Client: The target is the YdhG-like domain-containing protein: MDEQIQGVFDQFPKSVKEHLLQVRTLIFSVAEEHQLGSVEETLKWGQPSYMVKTGSTVRLGFDANDPQTYCVYFHCQTTLVETFRELYGDEMEYQGNRAIVFRIDKPLAEPQLRHCLYLALNYHKLKHLPLLGA

The starting antibody Fv, with its heavy (HC) and light (LC) chains each numbered sequentially, is: VH: QVQLVQSGAEVKKPGASVKVSCKAFGYTFTRQFIHWVRQAPGQGLEWVGWIFPKSGIINYAQKFQGRVTMTRDTSISTAYMELSRLRSDDTAVYYCARFLPPRLSLDIWGQGTMVTVSS VL: DIQMTQSPSSVSASVGDRVTIACRASESVVLSLNWYQQRPGKAPQLLIYAYSNLQSGVPSRFSGSGSGTDFTLTINSLQPEDFATYYCQQKQNGYVTFGGGTKLEIK

Co-folded model of the target and the binder:
């Protein structure tokens, strides 16, 4: 992990940091499991940002005004979050067309999140399909 | 427990239509995709398409575009596949299978429905 | 469409043998690659999902491997119940394609 990116993770509240590091692990795991190539890890708007060649950018963060949650962000002009809402409904929580919202006091919905990450990391191959080809 | 149960065997003449049913048991029908896959006698598996039962959204294999219609009735947890303008090379066992989005795989299959097209 | 070519189309083997079945895609498979077992007169059953993960209840003598265009299913120490037809299957660009199948027969 790049020193600047490590510094951003170190600035999150402890419980948020621990959960976002788990999500980071899932991003790399999904890319490896589905053989999506190298994950580019950078900062965008001060947030850890993850991209592969075939996908739309995934960002990690939280809203300081809601310290009991953490977020996985997707580009708001994609159909990603709209598709996630259709597929999973109230099994997860969403914010507009830009985020999946998780609570620090609840277990991560890992199977659902893995599928959402798979769709995001393949977005450009899937964007023309009903429900992103799901 | 979890299972898909299909309608019985059918014999059809060329030019007719057939509608196969697939009833789901033991899981929430609306939350999982149903795929249709066929297998001609002595041949391999051929994908026909899928339906998402919650919304009714479909995706068909190009070969079947214009001849296949997939529908569902969520009140009885049943998916349907209708194939029109039948010809002898449509003779096959037609399977429905549940697709699990988190695993991207077909984990539960129906028992199959034999459709025979002959004059 | 991605074409999936399986080899061999059939193989004869004895109980206890190690068998390897190959699956080749016409272009790189990036979304999913699964394996199914079909016993005579039965529906297919999921064996391996996402390249190498065993479905619940599948014995550890089965393994999947490969990447890009080349994938293998390996059966170590073949058992009588393993004589069946095996299919690889990919899902990419919203379409599903099966390999032609490999029939595993008793020698």
């Amino acid at each position: 992990m790049d020193e600047q990116i490590q510094g951003v993770f170190d600035q999150f509240p402890k419980s948020v940091k621990e959960h976002l590091l788990q999500v980071r692990t899932l991003i790399f795991s999904v890319a490896e499991e589905h053989q999506l190539g190298s994950v580019e890890e950078t900062l965008k708007w001060g947030q850890p940002s993850y991209m592969v060649k075939t996908g739309s950018t995934v960002r990690l963060g939280f809203d300081a005004n809601d310290p009991q949650t953490y977020c996985v962000y997707f580009h708001c002009q994609t159909t990603l979050v709209e598709t996630f809402r259709e597929l999973y409904g109230d099994e997860m929580e969403y914010q507009g067309n830009r985020a999946i919202v998780f609570r620090i006091d609840k277990p991560l919905a890992e199977p659902q999140l893995r599928h959402c990450l798979y769709l995001a990391l393949n977005y450009h191959k899937l964007k023309h399909l009903p429900l992103l080809g799901a | 427990q979890v299972q898909l149960v299909q309608s019985g065997a059918e014999v059809k003449k060329p030019g007719a239509s057939v509608k196969v049913s697939c009833k789901a048991f033991g899981y929430t029908f609306t939350r999982q995709f149903i795929h249709w896959v066929r297998q001609a006698p002595g041949q391999g598996l051929e994908w026909v398409g899928w339906i998402f039962p919650k919304s009714g959204i479909i995706n068909y294999a190009q070969k079947f575009q214009g001849r296949v219609t997939m529908t569902r009735d969520t009140s009885i947890s049943t998916a349907y596949m209708e194939l029109s303008r039948l010809r002898s090379d449509d003779t096959a066992v037609y399977y429905c299978a549940r697709f699990l989005p988190p695993r991207l795989s077909l984990d539960i299959w129906g028992q199959g429905t034999m459709v025979t097209v002959s004059s | 469409d991605i074409q999936m070519t399986q080899s061999p189309s059939s193989v004869s083997a004895s109980v206890g043998d190690r068998v390897t079945i190959a699956c080749r895609a016409s272009e790189s498979v990036v979304l999913s690659l699964n394996w199914y077992q079909q016993r005579p007169g039965k529906a297919p059953q999921l064996l391996i999902y996402a390249y190498s993960n065993l479905q619940s209840g599948v014995p550890s003598r089965f393994s999947g491997s490969g990447s890009g265009t080349d994938f293998t299913l390996t059966i170590n120490s073949l058992q009588p119940e393993d004589f069946a037809t095996y299919y690889c299957q990919q899902k990419q660009n919203g379409y599903v394609t099966f390999g032609g199948g490999t029939k595993l027969e008793i020698k």

Consultant: All structures and binding outcomes here are computational estimates, and none has been measured.

Client: HC Phe33 rests against target Leu87, Leu131 and Ala134. LC Tyr51 lies along target Glu33, His34 and Gln35, hydrogen-bonding to the His34 backbone. Does HC F33H with LC Y51L weaken the interaction?

Consultant: Yes, it greatly weakens the predicted interaction, so the starting design remains our reference. The mutant has no reliable pose. Polar histidine may suit those leucines poorly, but either change could be responsible.

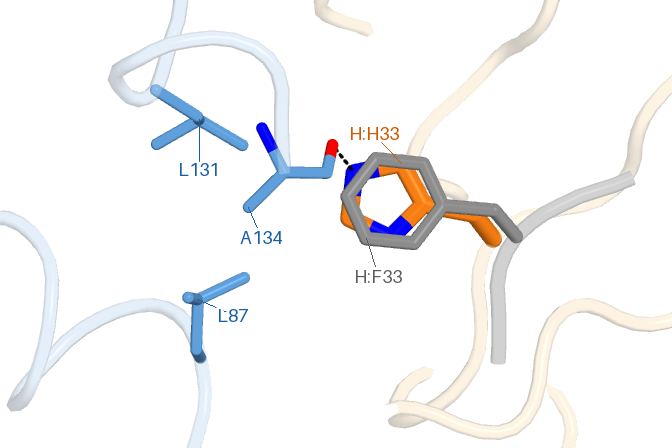
HC F33H is shown with target Leu87, Leu131 and Ala134, the old side chain in gray, the new in orange and the target in blue. Here and below, any dashes link polar atoms that lie close in one sampled model; some don't hold up in repeat predictions, and the text doesn't count them.

Client: HC Arg31 forms salt bridges with target Asp90 and Glu91, while LC Asn93 grazes target Lys125 and Leu129. Does HC R31F with LC N93R bring stronger binding?

Consultant: No, predicted binding weakens sharply, and the reference stays. No dependable pose emerges. Losing the charge pairing is a plausible cause, as is putting arginine near target Lys125.

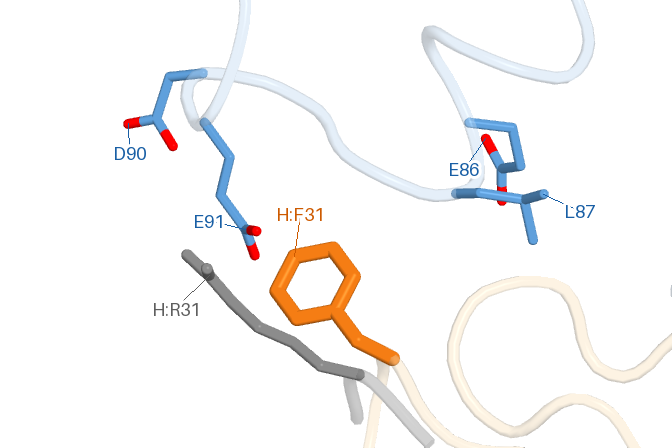
HC R31F is laid onto the earlier pose, beside target Glu86, Leu87, Asp90 and Glu91.

Client: In CDR-L1, LC Leu31 contacts target Tyr118 and Asn122, and its backbone bonds to target His34. LC Tyr51 still covers target Glu33 through Gln35. Is binding worse or better with LC L31T and Y51T?

Consultant: Better, by prediction, and this mutant becomes the reference. LC Thr31 leans on target His34, LC Thr51 has no stable contact, and HC Phe99 reaches target Ala134. The smaller side chains may together let the antibody settle differently.

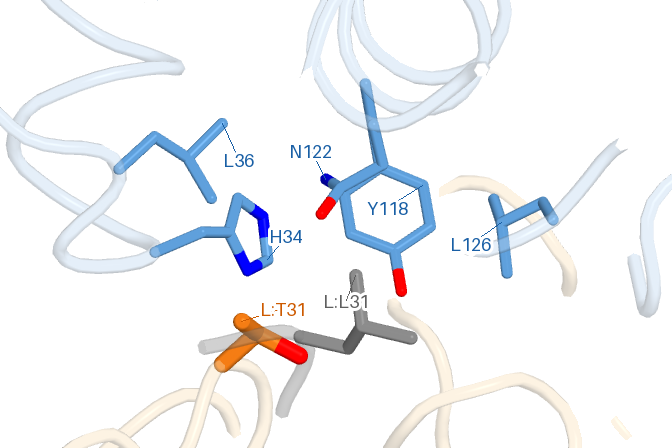
LC L31T appears with target His34, Leu36, Tyr118, Asn122 and Leu126.

Client: LC Val29 only brushes target His34 and Gln35. True or false: the LC V29A mutant and the reference bind about equally?

Consultant: True, as modelled, so valine stays. Alanine skims target Gln35. Elsewhere, HC Lys54 gains a salt bridge to target Glu86 while HC Pro101 leaves target His115, possibly an even trade.

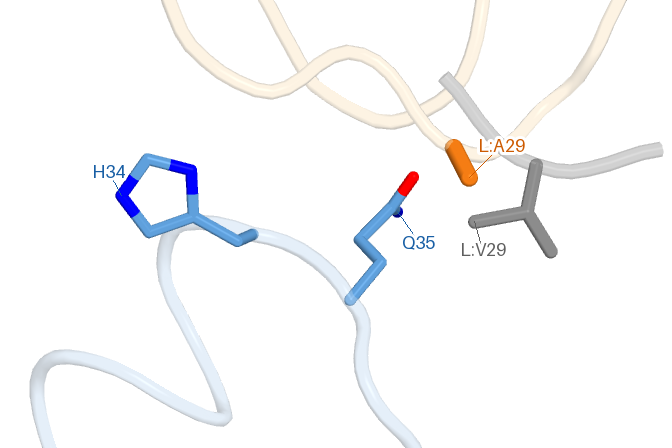
LC V29A is shown beside target His34 and Gln35.

Client: HC Ile57, in CDR-H2, sits against target Leu131. Which binds more tightly, the HC I57K mutant or the reference?

Consultant: Neither; the predictions look equivalent, and the reference holds. Lysine keeps that contact and adds a salt bridge to target Glu86. The cost of stripping water from both charges may cancel the gain.

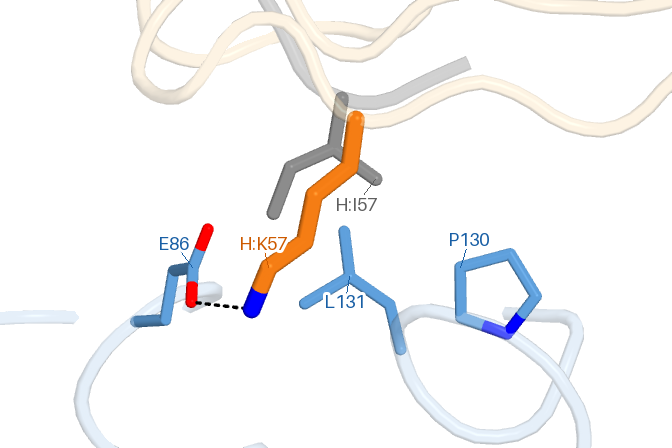
HC I57K appears with target Glu86, Pro130 and Leu131.

Client: LC Val30 now makes only glancing contact with target His34 and Gln35. Would LC V30G leave binding unaffected?

Consultant: No, binding is predicted to rise, making this the reference. Glycine itself just grazes target Glu33 and His34. However, HC Lys54 pairs with target Glu86, HC Pro101 moves from target His115 to Tyr88, and HC Pro102 gains target Gln112, although HC Leu104 loses target Tyr118. A smaller, more flexible residue probably lets the whole interface readjust.

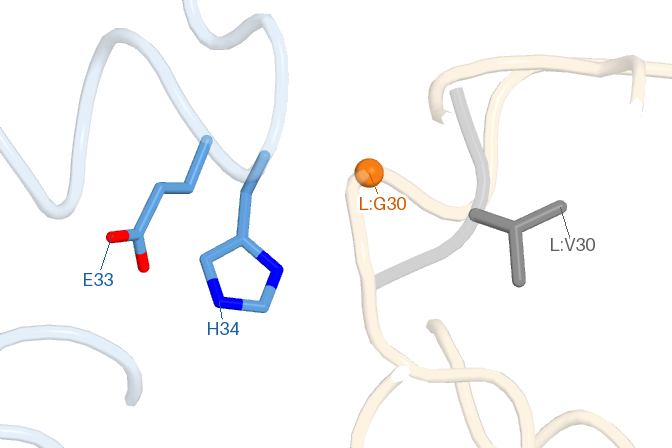
LC V30G is shown near target Glu33 and His34, with the old binder laid onto the new pose.

Client: HC Phe52 presses on target Glu86 and Leu131, and HC Asn59 on target Pro130. Do HC F52P and N59Q weaken the interaction?

Consultant: Yes, the modelled interaction weakens, and neither is kept. Proline holds only target Leu131, and glutamine hardly reaches the surface. HC Phe33 and Trp50 also lose some packing, and HC Lys54 its salt bridge, suggesting that the pair disturbs the surrounding aromatic cluster.

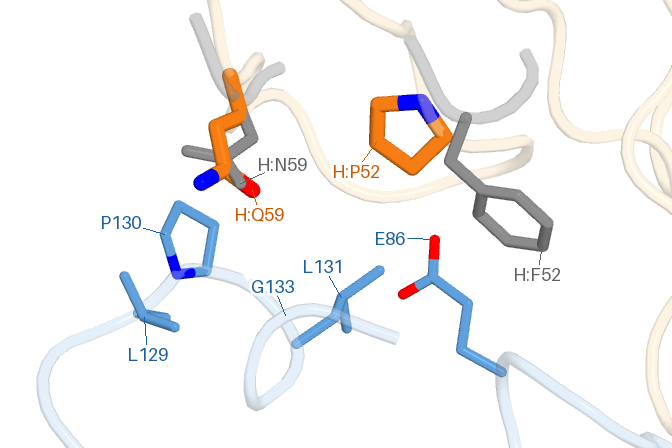
HC F52P and N59Q appear with target Glu86, Leu129, Pro130, Leu131 and Gly133.

Client: In CDR-L3, LC Lys91 hydrogen-bonds to the backbone of target Gly133 and Ala134, and LC Gln92 to target Tyr118. Do LC K91V and Q92I bring stronger binding?

Consultant: No, computed binding weakens, so the reference stands. Both new residues merely brush target Tyr118. Their hydrocarbon side chains cannot replace the hydrogen bonds, which likely explains the loss.

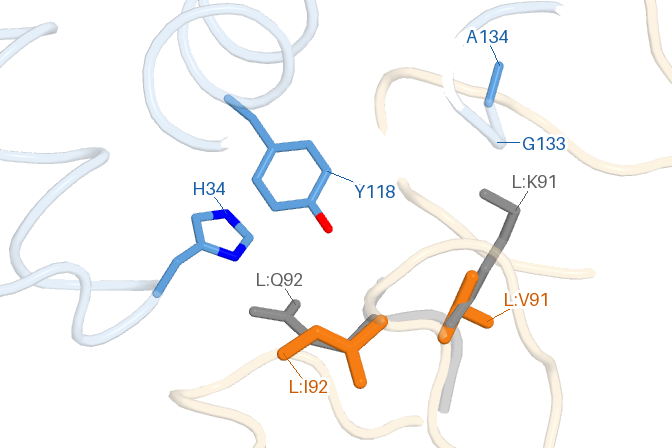
LC K91V and Q92I are shown with target His34, Tyr118, Gly133 and Ala134.

Client: LC Lys91 holds that same backbone, while LC Tyr95 rests on target Leu129. Is binding worse or better with LC K91Y and Y95F?

Consultant: Worse in the prediction, and both are dropped. Yet tyrosine keeps the backbone bonds and phenylalanine keeps target Leu129, so the contacts offer no clear explanation. Perhaps lysine's positive charge matters near the end of the target chain, though neither replacement isolates it.

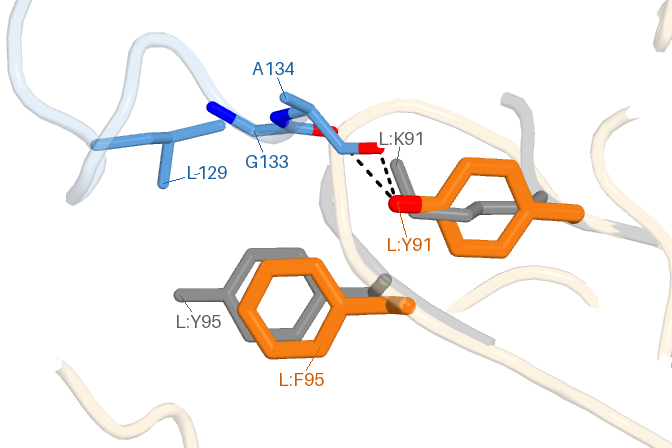
LC K91Y and Y95F appear beside target Leu129, Gly133 and Ala134.

Client: In CDR-H3, HC Pro101 contacts target Tyr88, and HC Leu104 target His115. True or false: a mutant with HC P101I and L104R binds about as well as the reference?

Consultant: False; it is predicted to bind better and becomes the reference. Isoleucine spans target Leu87, Tyr88 and His115. Arginine lies against target His115 and Tyr118, hydrogen-bonding to that tyrosine and the target Ala134 backbone. LC Gln92 and Asn93 also gain hydrogen bonds. The broader packing and added bonds probably outweigh the loss of the HC Lys54 salt bridge, but the credit cannot be divided.

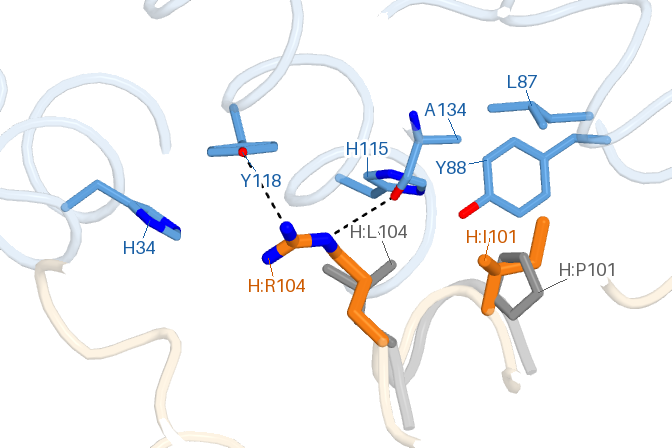
HC P101I and L104R are shown with target His34, Leu87, Tyr88, His115, Tyr118 and Ala134.

Client: HC Trp50 covers target Pro130, Leu131 and Gly133, and HC Ser55 hydrogen-bonds to target Glu86. Which binds more tightly, the mutant with HC W50F and S55K or the reference?

Consultant: Neither, according to the predictions, so the reference continues. Phenylalanine retains only target Gly133, and hydrogen bonds to target Ala134 disappear elsewhere. Lysine's new salt bridge with target Glu86 may offset those losses.

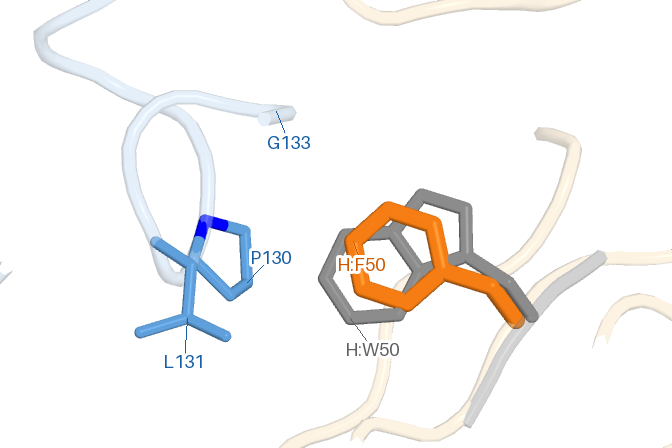
HC W50F appears with target Pro130, Leu131 and Gly133.

Client: LC Gln92 now hydrogen-bonds to target His34 and, through its own backbone, to target Tyr118 and Asn122. Would LC Q92H leave binding unaffected?

Consultant: Yes, expected binding is essentially unaffected, and glutamine stays. Histidine nestles against target Tyr118 and bonds to it, perhaps compensating for the hydrogen bonds lost here and at LC Ser32 and Asn93.

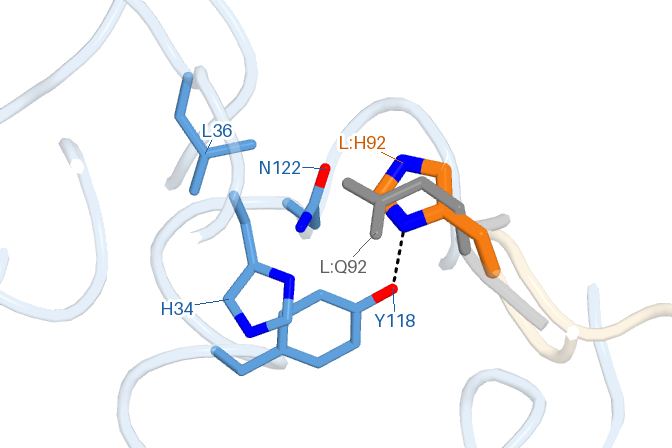
LC Q92H is shown among target His34, Leu36, Tyr118 and Asn122.

Client: HC Ser55 hydrogen-bonds to target Glu86, and LC Ser32 to target His34. Does HC S55Y with LC S32G weaken the interaction?

Consultant: Yes, the computed interaction is far weaker, and the reference is retained. Neither replacement keeps a lasting contact. HC Phe52 and Lys54 also lose contacts with target Glu86, and HC Arg31 its bridge to target Asp90. Tyrosine may fit poorly where flexible lysine is tolerated, but glycine's missing hydroxyl could matter too.

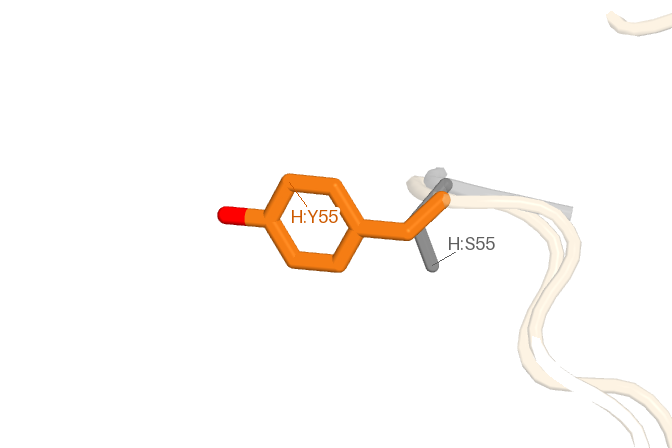
HC S55Y is shown with the old binder laid onto the new pose.

Client: LC Asn93 hydrogen-bonds to target Asn122, and LC Gly94 skims target Leu126, Leu129 and Gly133. Do LC N93D and G94V bring stronger binding?

Consultant: No, predicted binding falls, and neither is adopted. Valine meets target Leu129, but aspartate loses the hydrogen bond, and HC Trp50, HC Arg104 and LC Lys91 all give up contacts. The added charge or bulk may displace the loop.

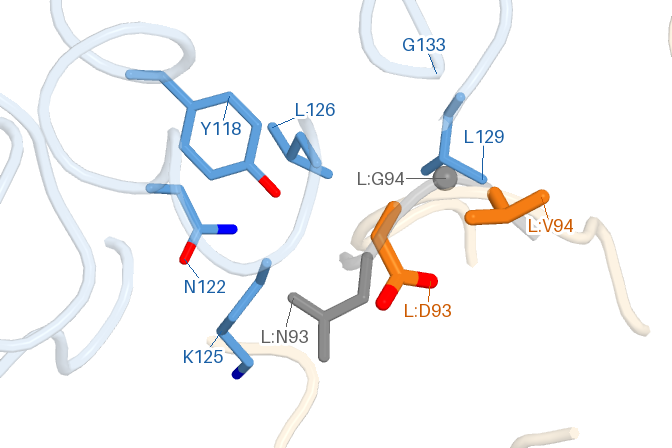
LC N93D and G94V appear with target Tyr118, Asn122, Lys125, Leu126, Leu129 and Gly133.

Client: Which design is best overall?

Consultant: The one carrying HC P101I and L104R with LC V30G, L31T and Y51T. Its interface is confidently modelled, and its predicted binding is far better than the starting design's: VH: QVQLVQSGAEVKKPGASVKVSCKAFGYTFTRQFIHWVRQAPGQGLEWVGWIFPKSGIINYAQKFQGRVTMTRDTSISTAYMELSRLRSDDTAVYYCARFLIPRRSLDIWGQGTMVTVSS VL: DIQMTQSPSSVSASVGDRVTIACRASESVGTSLNWYQQRPGKAPQLLIYATSNLQSGVPSRFSGSGSGTDFTLTINSLQPEDFATYYCQQKQNGYVTFGGGTKLEIK

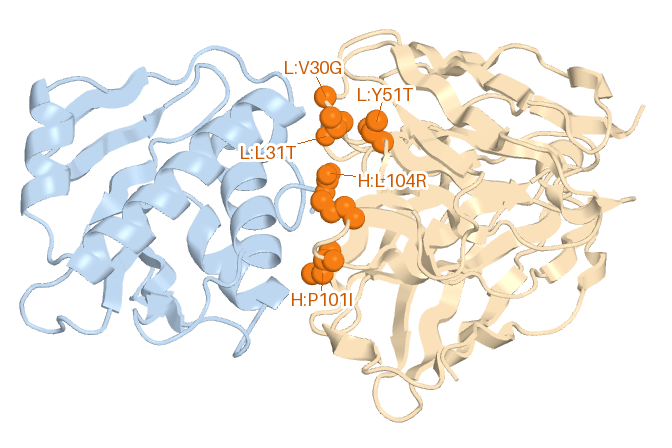
The final complex has the target in pale blue, the binder in pale orange and the changed side chains as orange spheres.

Client: What does this target want from a binder?

Consultant: The predictions favor aromatic side chains at HC 33, 50 and 52 over the hydrophobic patch around target Leu87, Pro130 and Leu131. They also favor pairing hydrophobic HC Ile101, at target Tyr88 and His115, with HC Arg104, which can both pack and donate hydrogen bonds.

Polar partners surround these: HC Arg31 for target Asp90, HC Ser55 for target Glu86, LC Lys91 for the target's terminal backbone, and LC Ser32, Gln92 and Asn93 around target His34 and Asn122. Small residues are preferred at LC 30 and, jointly, LC 31 and 51.

Extra salt bridges to target Glu86 bring no consistent predicted gain. The predictions argue against removing the aromatic rings or stripping out the polar partners, though those warnings rest on paired changes, so each residue's share remains uncertain.